Single and paired edits in a nanobody modelled against elongation factor P

The target is elongation factor P from Sphingomonadales, possibly a single domain of it: MPILVAAVCLAAPAPALSQSGAPLTTLPVGRYQCSLPGDAGGAAWVPIEELRFSIKNASRYLSPQGDGTYLMRGKELVFTRGPLKDQRFQRMGTSILRKIGVDGSLSRLRCVRTGPLQ

The starting binder is a nanobody (VHH), numbered sequentially along its chain: QVQLQESGGGLVQAGGSLRLSCAASGTIGNVIFMGWYRQAPGKQREWVAGILDTGSTYYADFVKGRFTISRDNAKNTVFLQMNSLKPEDTAVYYCNRLYDTASGASSPWGKGTQVTVSS

Predicted structure:
């Protein structure tokens, strides 16, 4: 004798799409130099040597004050550990980054890949 | 638009300390960077220390832990605590700021404050 079990099909909510944000990527390995547009010293731009960093491998960087990690999702770079922690940049091309301010606006501060690791 | 006034300089013996202040007047937009610079006679102005909008601090290599940059809660005043001063630190010290959103991205230079370190 078959027992009919009436299955109450509760509509399960569709699983939220996995965060289908921009893909994870990496920055090109190399040295990066940061600068501000100048009128502060009469130059066209002012290098900010203390903000320089090098990308060593897929997720790691070095800077004059120590090393750390970064995450690159789509065009957005976030430093996640180390001296640059919480700095955010928007990648504008292969080798150009513009700082994203704490209010989300794009800054005139930019970092540019200047060469390979030594 | 924004005027900067450096103060706190003076004459000090080697090994001594000074605390520099930089006050800004006027309406200030979003500041992304505040920095200290110095210029010795016959030399170009060089960066000394900076503080970012995130609060991260950065120093030129010659500082070697001797100077500390800081700011007040309102971000209207930036300070440079200078310890273990050397004669080679003798210079006029300037502050500057970079703003994100104004057509004038940086403020004009102030007059600076003289630091003289005697041996």
């Amino acid at each position: 004798m078959p027992i009919l079990v009436a299955a109450v099909c509760l509509a399960a909510p569709a699983p939220a799409l996995s965060q289908s944000g921009a893909p994870l990527t990496t920055l090109p390995v190399g040295r990066y130099q940061c600068s501000l547009p100048g009128d502060a010293g009469g130059a066209a731009w002012v290098p900010i040597e203390e903000l320089r960093f090098s990308i060593k491998n897929a997720s790691r960087y070095l800077s004059p004050q120590g090393d750390g990690t970064y995450l690159m999702r789509g065009k957005e770079l976030v430093f996640t550990r180390g001296p640059l922690k919480d700095q955010r940049f928007q990648r504008m091309g292969t080798s150009i980054l513009r700082k994203i301010g704490v209010d989300g606006s794009l800054s005139r501060l930019r970092c540019v890949r200047t060469g390979p690791l030594q | 638009q924004v005027q900067l006034q450096e103060s706190g300089g003076g004459l000090v013996q080697a090994g001594g300390s000074l605390r520099l202040s930089c006050a800004a007047s006027g309406t200030i937009g979003n500041v992304i960077f505040m920095g200290w610079y110095r210029q010795a006679p016959g030399k170009q102005r060089e960066w000394v220390a900076g503080i970012l909008d995130t609060g991260s601090t950065y120093y030129a290599d010659f500082v070697k832990g001797r100077f500390t940059i800081s700011r007040d809660n309102a971000k209207n005043t930036v300070f440079l605590q200078m310890n273990s001063l050397k004669p080679e630190d003798t210079a006029v010290y300037y502050c500057n700021r970079l703003y994100d959103t104004a057509s004038g991205a940086s403020s004009p230079w102030g007059k600076g404050t003289q630091v003289t370190v005697s041996s």

Every structure and every effect on binding described here comes from computation, not from experiment.

The first variant combines L52D and D53G in the binder's CDR2. The starting design, which is the current lead, cannot be placed reliably on the target, so Leu52 and Asp53 have no known partners. In summary, the pair is a predicted setback. The placement remains uncertain, and neither edit can be blamed individually.

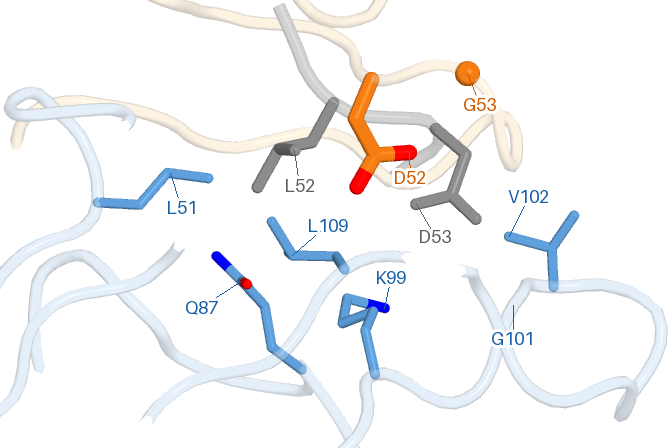
L52D and D53G near target Leu51, Gln87 and Lys99, with old side chains in gray, new ones in orange and target residues in blue. These views use one predicted model apiece and draw its polar contacts as dashes; some don't hold up in repeat predictions, and the text doesn't count them.

D53E lengthens the unplaced Asp53 by a methylene while keeping its charge. With D53E in place, the target is predicted to be engaged worse than by the current lead. No dependable contacts emerge, but charge alone seems insufficient here.

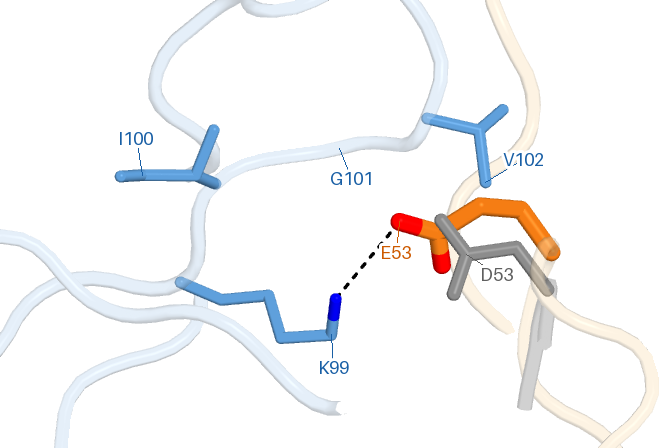
D53E with target Lys99, Ile100 and Val102.

D53Y puts an aromatic ring at the same position. Introducing it gives a decline in predicted binding. The pose is still unresolved, so the cost could reflect either added bulk or lost charge.

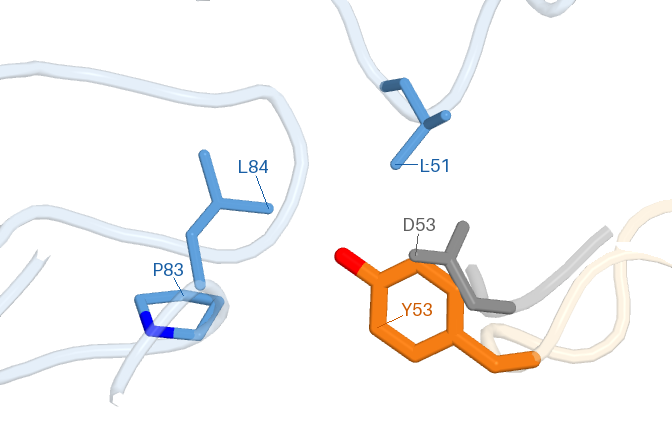
D53Y with target Leu51, Pro83 and Leu84, the old binder superimposed on the new pose.

T54L replaces CDR2 Thr54, a small polar residue with no established partner, with a larger hydrophobic one. Under this variant, the modelled interaction is essentially unaffected. The binder still has no settled position, and Thr54 stays.

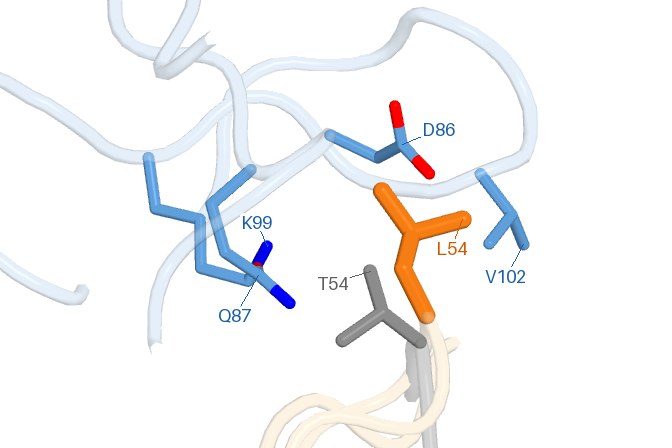
T54L with target Asp86, Gln87, Lys99 and Val102.

Y59F removes the hydroxyl from CDR2 Tyr59, whose contacts are likewise unknown. Predicted affinity is about unaltered. No reliable interface forms from which to judge the hydroxyl's role, and the edit is not kept.

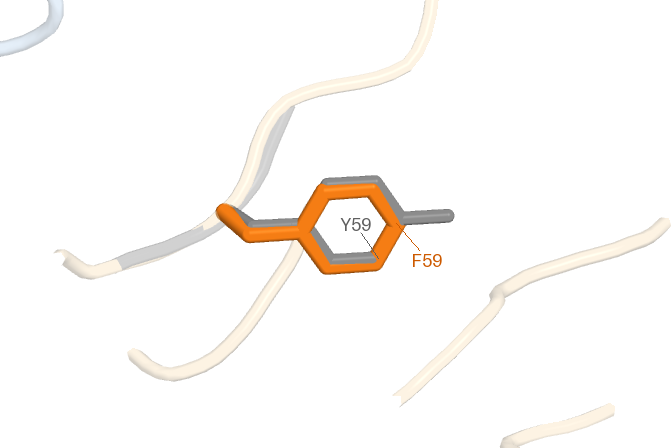
Y59F, with the old binder superimposed on the new pose and no target residue near enough to draw.

D53L swaps Asp53, still without a defined partner, for a nonpolar side chain of similar shape. For predicted binding, D53L is detrimental. Contacts cannot be assigned, although the results so far suggest that both the short reach and the carboxylate of aspartate matter.

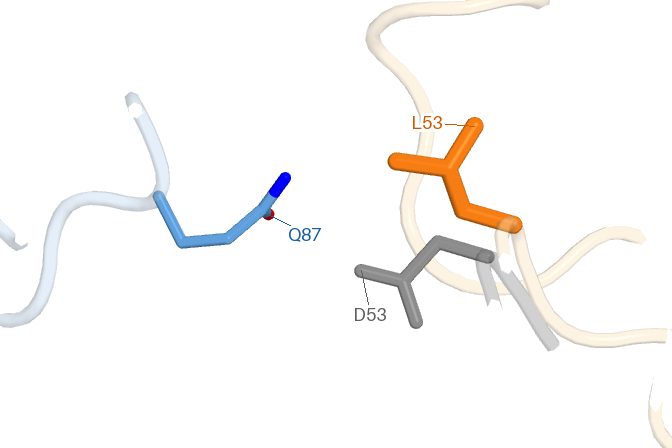
D53L with target Gln87, the old binder superimposed on the new pose.

S106N gives CDR3 Ser106, which has no assigned contact, a somewhat larger polar side chain. The computed result is a neutral change. The docking stays ambiguous and the starting design remains the current lead.

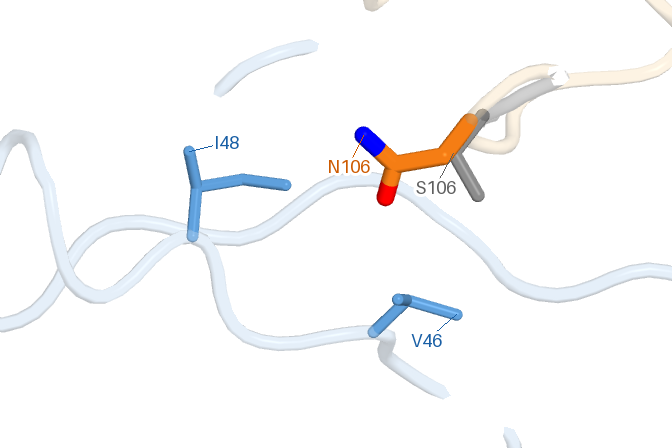
S106N with target Val46 and Ile48, the old binder superimposed on the new pose.

F33A and L52H together remove the ring of CDR1 Phe33 and make CDR2 Leu52 more polar; neither original residue can yet be located on the target. With both in place, modelled engagement is worse than for the current lead. The loss of hydrophobic surface may matter, but there is no trustworthy pose, and the edits are not separated.

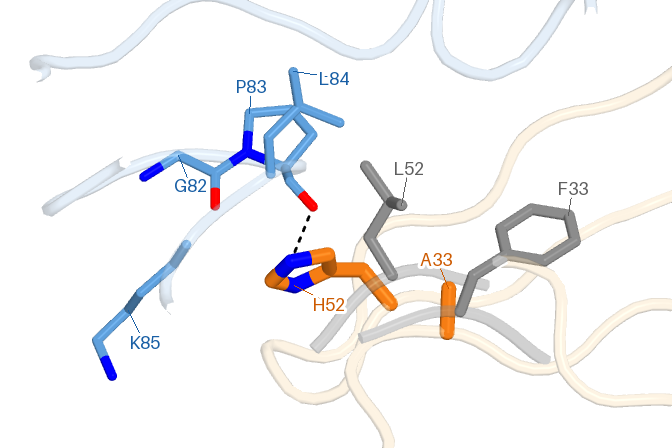
L52H and F33A with target Pro83, Leu84 and Lys85, the old binder superimposed on the new pose.

L98I moves the side-chain branch of CDR3 Leu98, also without a known partner, closer to the backbone. The edit brings an improvement in predicted binding and is carried forward. The binder now adopts a defined pose, with Ile98 resting against target Ile48. The β-branched residue may fit this hydrophobic neighbour better or help to steady the base of CDR3.

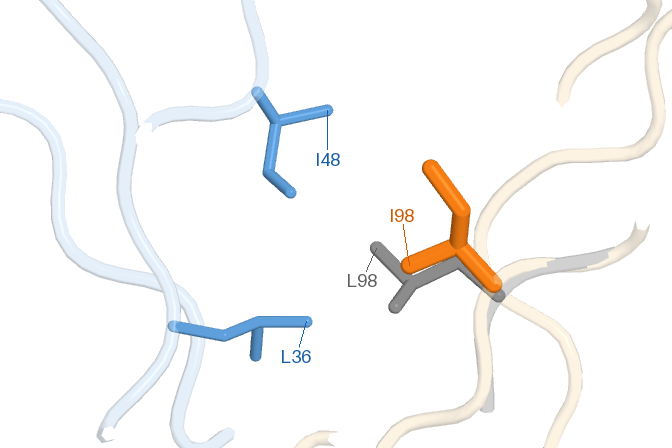
L98I with target Leu36 and Ile48, the old binder superimposed on the new pose.

Y58Q changes CDR2 Tyr58, which lies against target Gln65 and Pro83. Under this variant, the interaction is predicted to be favoured, and it becomes the current lead. Gln58 keeps the same neighbours, so the contacts do not explain the gain. A slimmer, flexible amide may simply suit this partly polar surface better than a ring.

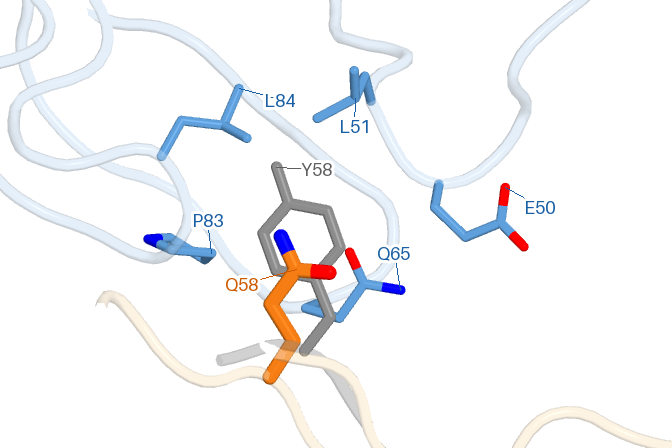
Y58Q with target Glu50, Gln65 and Pro83.

M34E introduces a charge at CDR1 Met34, which makes no consistent contact with the target. Predicted affinity is improved, and the edit is retained. Glu34 also stays clear of the target, while a salt bridge appears between binder Asp100 and target Arg108. The effect is presumably indirect, perhaps a shift in the loops. This position usually faces the nanobody core, so a charge here could carry a cost in folding.

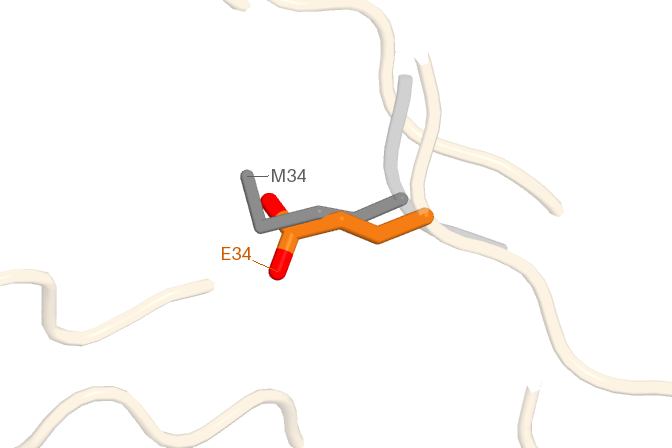
M34E, with no target residue near enough to draw.

G104E adds an acidic side chain to CDR3 Gly104, which only grazes target Pro37, Gly38, Asp39 and Arg108. For modelled binding, G104E is detrimental. Glu104 brushes target Ile48 instead, binder Asp100 loses its salt bridge to target Arg108, and binder Ala105 leaves target Leu36. The loop probably relies on the small size or backbone freedom of glycine.

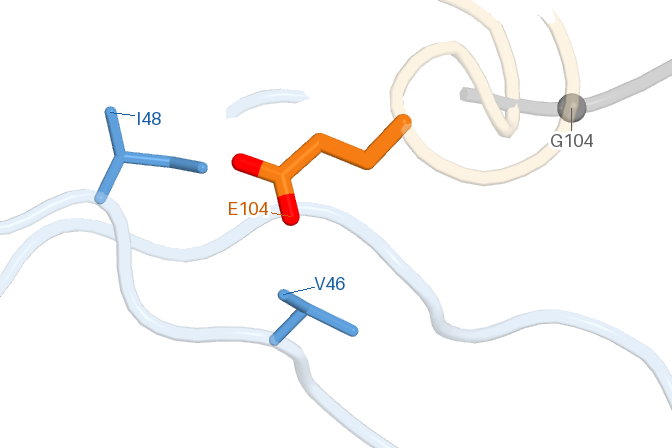
G104E with target Val46 and Ile48, the old binder superimposed on the new pose.

D100N neutralises CDR3 Asp100, which touches target Leu36, hydrogen-bonds to Ser107 and forms the salt bridge with Arg108. The predicted outcome is a neutral change, and Asp100 stays. Asn100 keeps the Leu36 contact and the Ser107 bond but lacks the salt bridge. Size and hydrogen bonding therefore seem more important here than charge, and the bridge alone is unlikely to account for the gain from M34E.

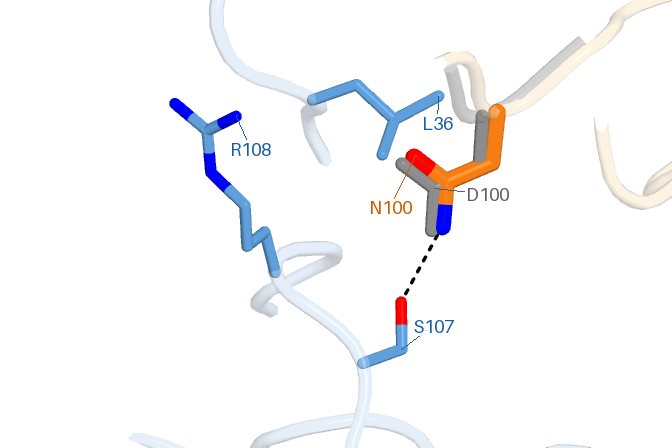
D100N with target Leu36, Ser107 and Arg108.

T54D places a carboxylate at CDR2 Thr54, which now sits against target Asp86 and Gln87. With T54D in place, the target is predicted to be engaged far worse than by the current lead. The binder no longer has a reliable position. Repulsion from target Asp86 is a plausible cause, consistent with the tolerance of uncharged leucine, although that was tested before a pose had formed.

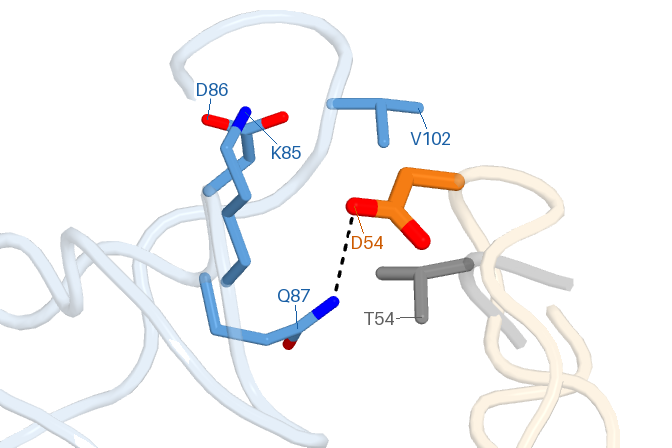
T54D with target Lys85, Asp86 and Gln87.

F33L and S56R are made together. CDR1 Phe33 lies against target Glu50, and CDR2 Ser56 hydrogen-bonds to the backbone of target Lys85. Introducing the pair gives an improvement in predicted binding, and both are carried forward. Leu33 stays on Glu50, Arg56 lies against Lys85 without the hydrogen bond, and binder Trp47 loses contact with target Gln65. These changes offer no clear explanation, and neither edit can be credited alone.

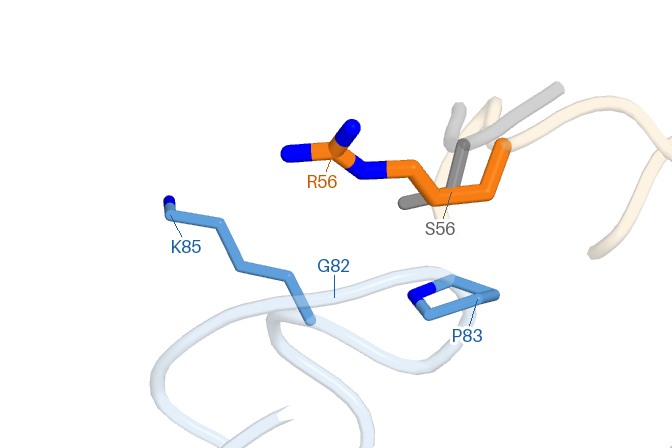
S56R with target Gly82, Pro83 and Lys85.

Y99F removes the hydroxyl from CDR3 Tyr99, which has only a glancing contact with target Leu36. Under this variant, the modelled interaction is disfavoured. Phe99 meets Leu36 just as lightly, but the backbone of binder Tyr59 loses its hydrogen bond to target Gln65, while binder Trp47 regains contact with that residue. The hydroxyl may thus help to orient the binder indirectly.

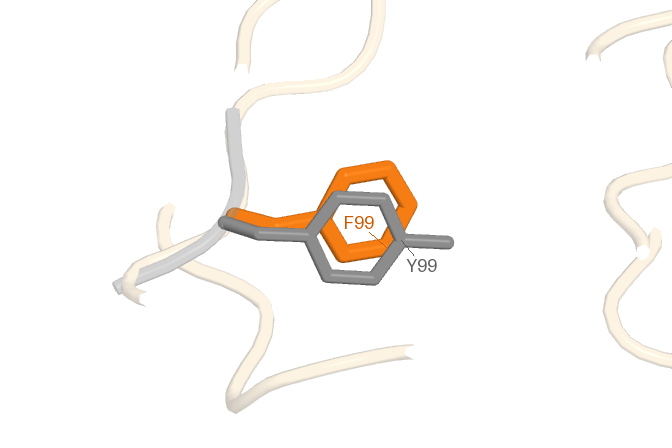
Y99F, with no target residue near enough to draw.

L52W enlarges CDR2 Leu52, which rests on target Leu51. Predicted affinity is severely compromised. Trp52 reaches both Leu51 and Gln87 of the target, but binder Asp53 loses its hydrogen bond to Gln87, and binder Thr54 leaves Gln87 and touches target Val102. The indole appears to displace its neighbours. The earlier paired variants with aspartate or histidine here are also compatible with a preference for a medium-sized aliphatic residue.

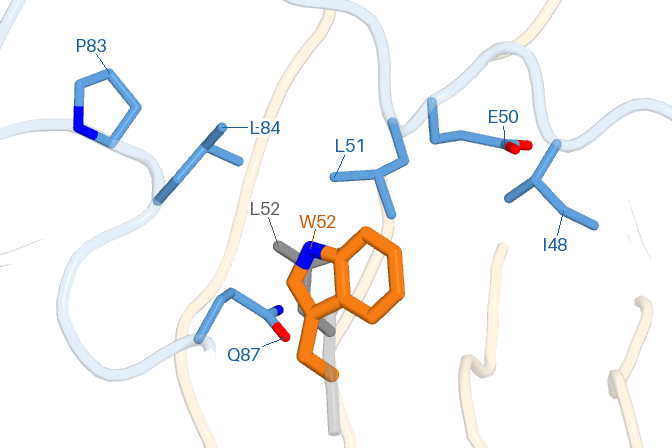
L52W with target Leu51, Leu84 and Gln87.

D53E is next made in the current lead, where Asp53 hydrogen-bonds to target Gln87, forms a salt bridge with Lys99 and touches Val102. For predicted binding, D53E is detrimental. Glu53 retains all of these interactions, so the contacts do not reveal why. The longer side chain may hold them with poorer geometry or at a greater cost in flexibility.

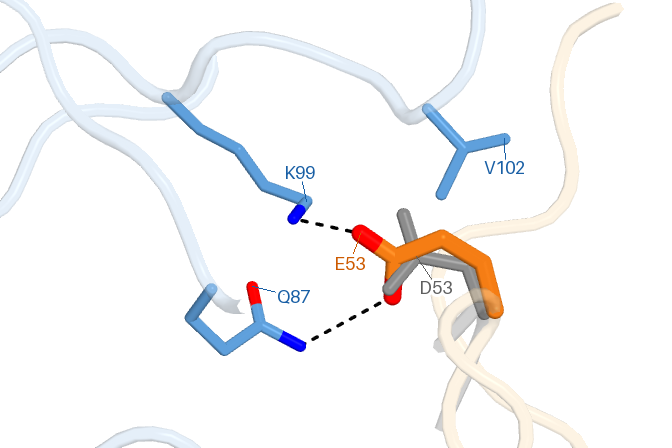
D53E with target Gln87, Lys99 and Val102.

D100F substitutes an aromatic ring for CDR3 Asp100, which in the current lead touches target Leu36 and hydrogen-bonds to Ser107 and the backbone of Arg108. In summary, this is a large predicted setback. The complex loses its defined arrangement. Since asparagine was tolerated earlier, the likely problem is excess bulk, the loss of hydrogen bonding, or both.

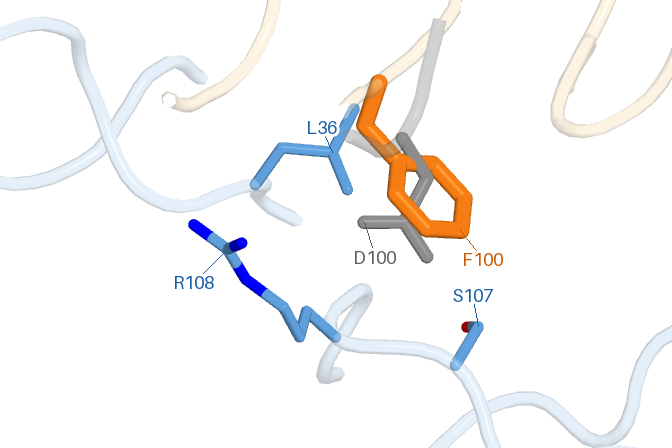
D100F with target Leu36, Ser107 and Arg108.

The best design overall carries F33L, M34E, S56R, Y58Q and L98I. It is predicted to bind far better than the starting nanobody, and its interface is modelled with confidence.

Its sequence is: QVQLQESGGGLVQAGGSLRLSCAASGTIGNVILEGWYRQAPGKQREWVAGILDTGRTQYADFVKGRFTISRDNAKNTVFLQMNSLKPEDTAVYYCNRIYDTASGASSPWGKGTQVTVSS

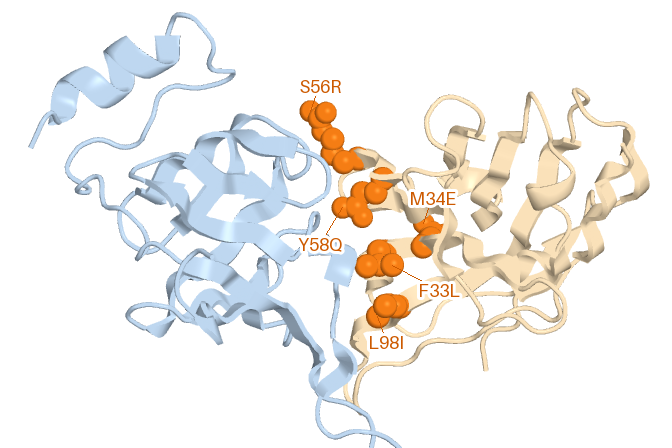
The whole final complex, with the target in pale blue, the binder in pale orange and side chains that differ from the start as orange spheres.

Against this target, the predictions favour compact side chains in CDR2: an aliphatic Leu52 on target Leu51, a short acidic Asp53 between target Gln87 and Lys99, and an uncharged residue at 54 beside target Asp86. Binder Gln58 hydrogen-bonds to the backbone of target Glu50, and the backbone of binder Tyr59 to target Gln65. Binder Leu33 and Arg56, supported only as a pair, meet target Glu50 and Lys85 respectively, while the untested binder Ile32 covers target Lys99 and Leu109.

In CDR3, the predictions favour β-branched Ile98 on target Ile48 and a small hydrogen-bonding residue, aspartate or asparagine, at 100 beside target Ser107. The backbone of binder Thr101 bonds to target Arg108, and binder Ala105 sits on target Leu36 and Val46 with a backbone bond to Pro37. Binder Glu34, Tyr99 and Gly104 are preferred despite little or no direct contact. The changes to avoid most in the binder, by these predictions, are a large aromatic at 52 or 100 and a negative charge at 54, followed by replacing Asp53, removing the Tyr99 hydroxyl or putting glutamate at 104.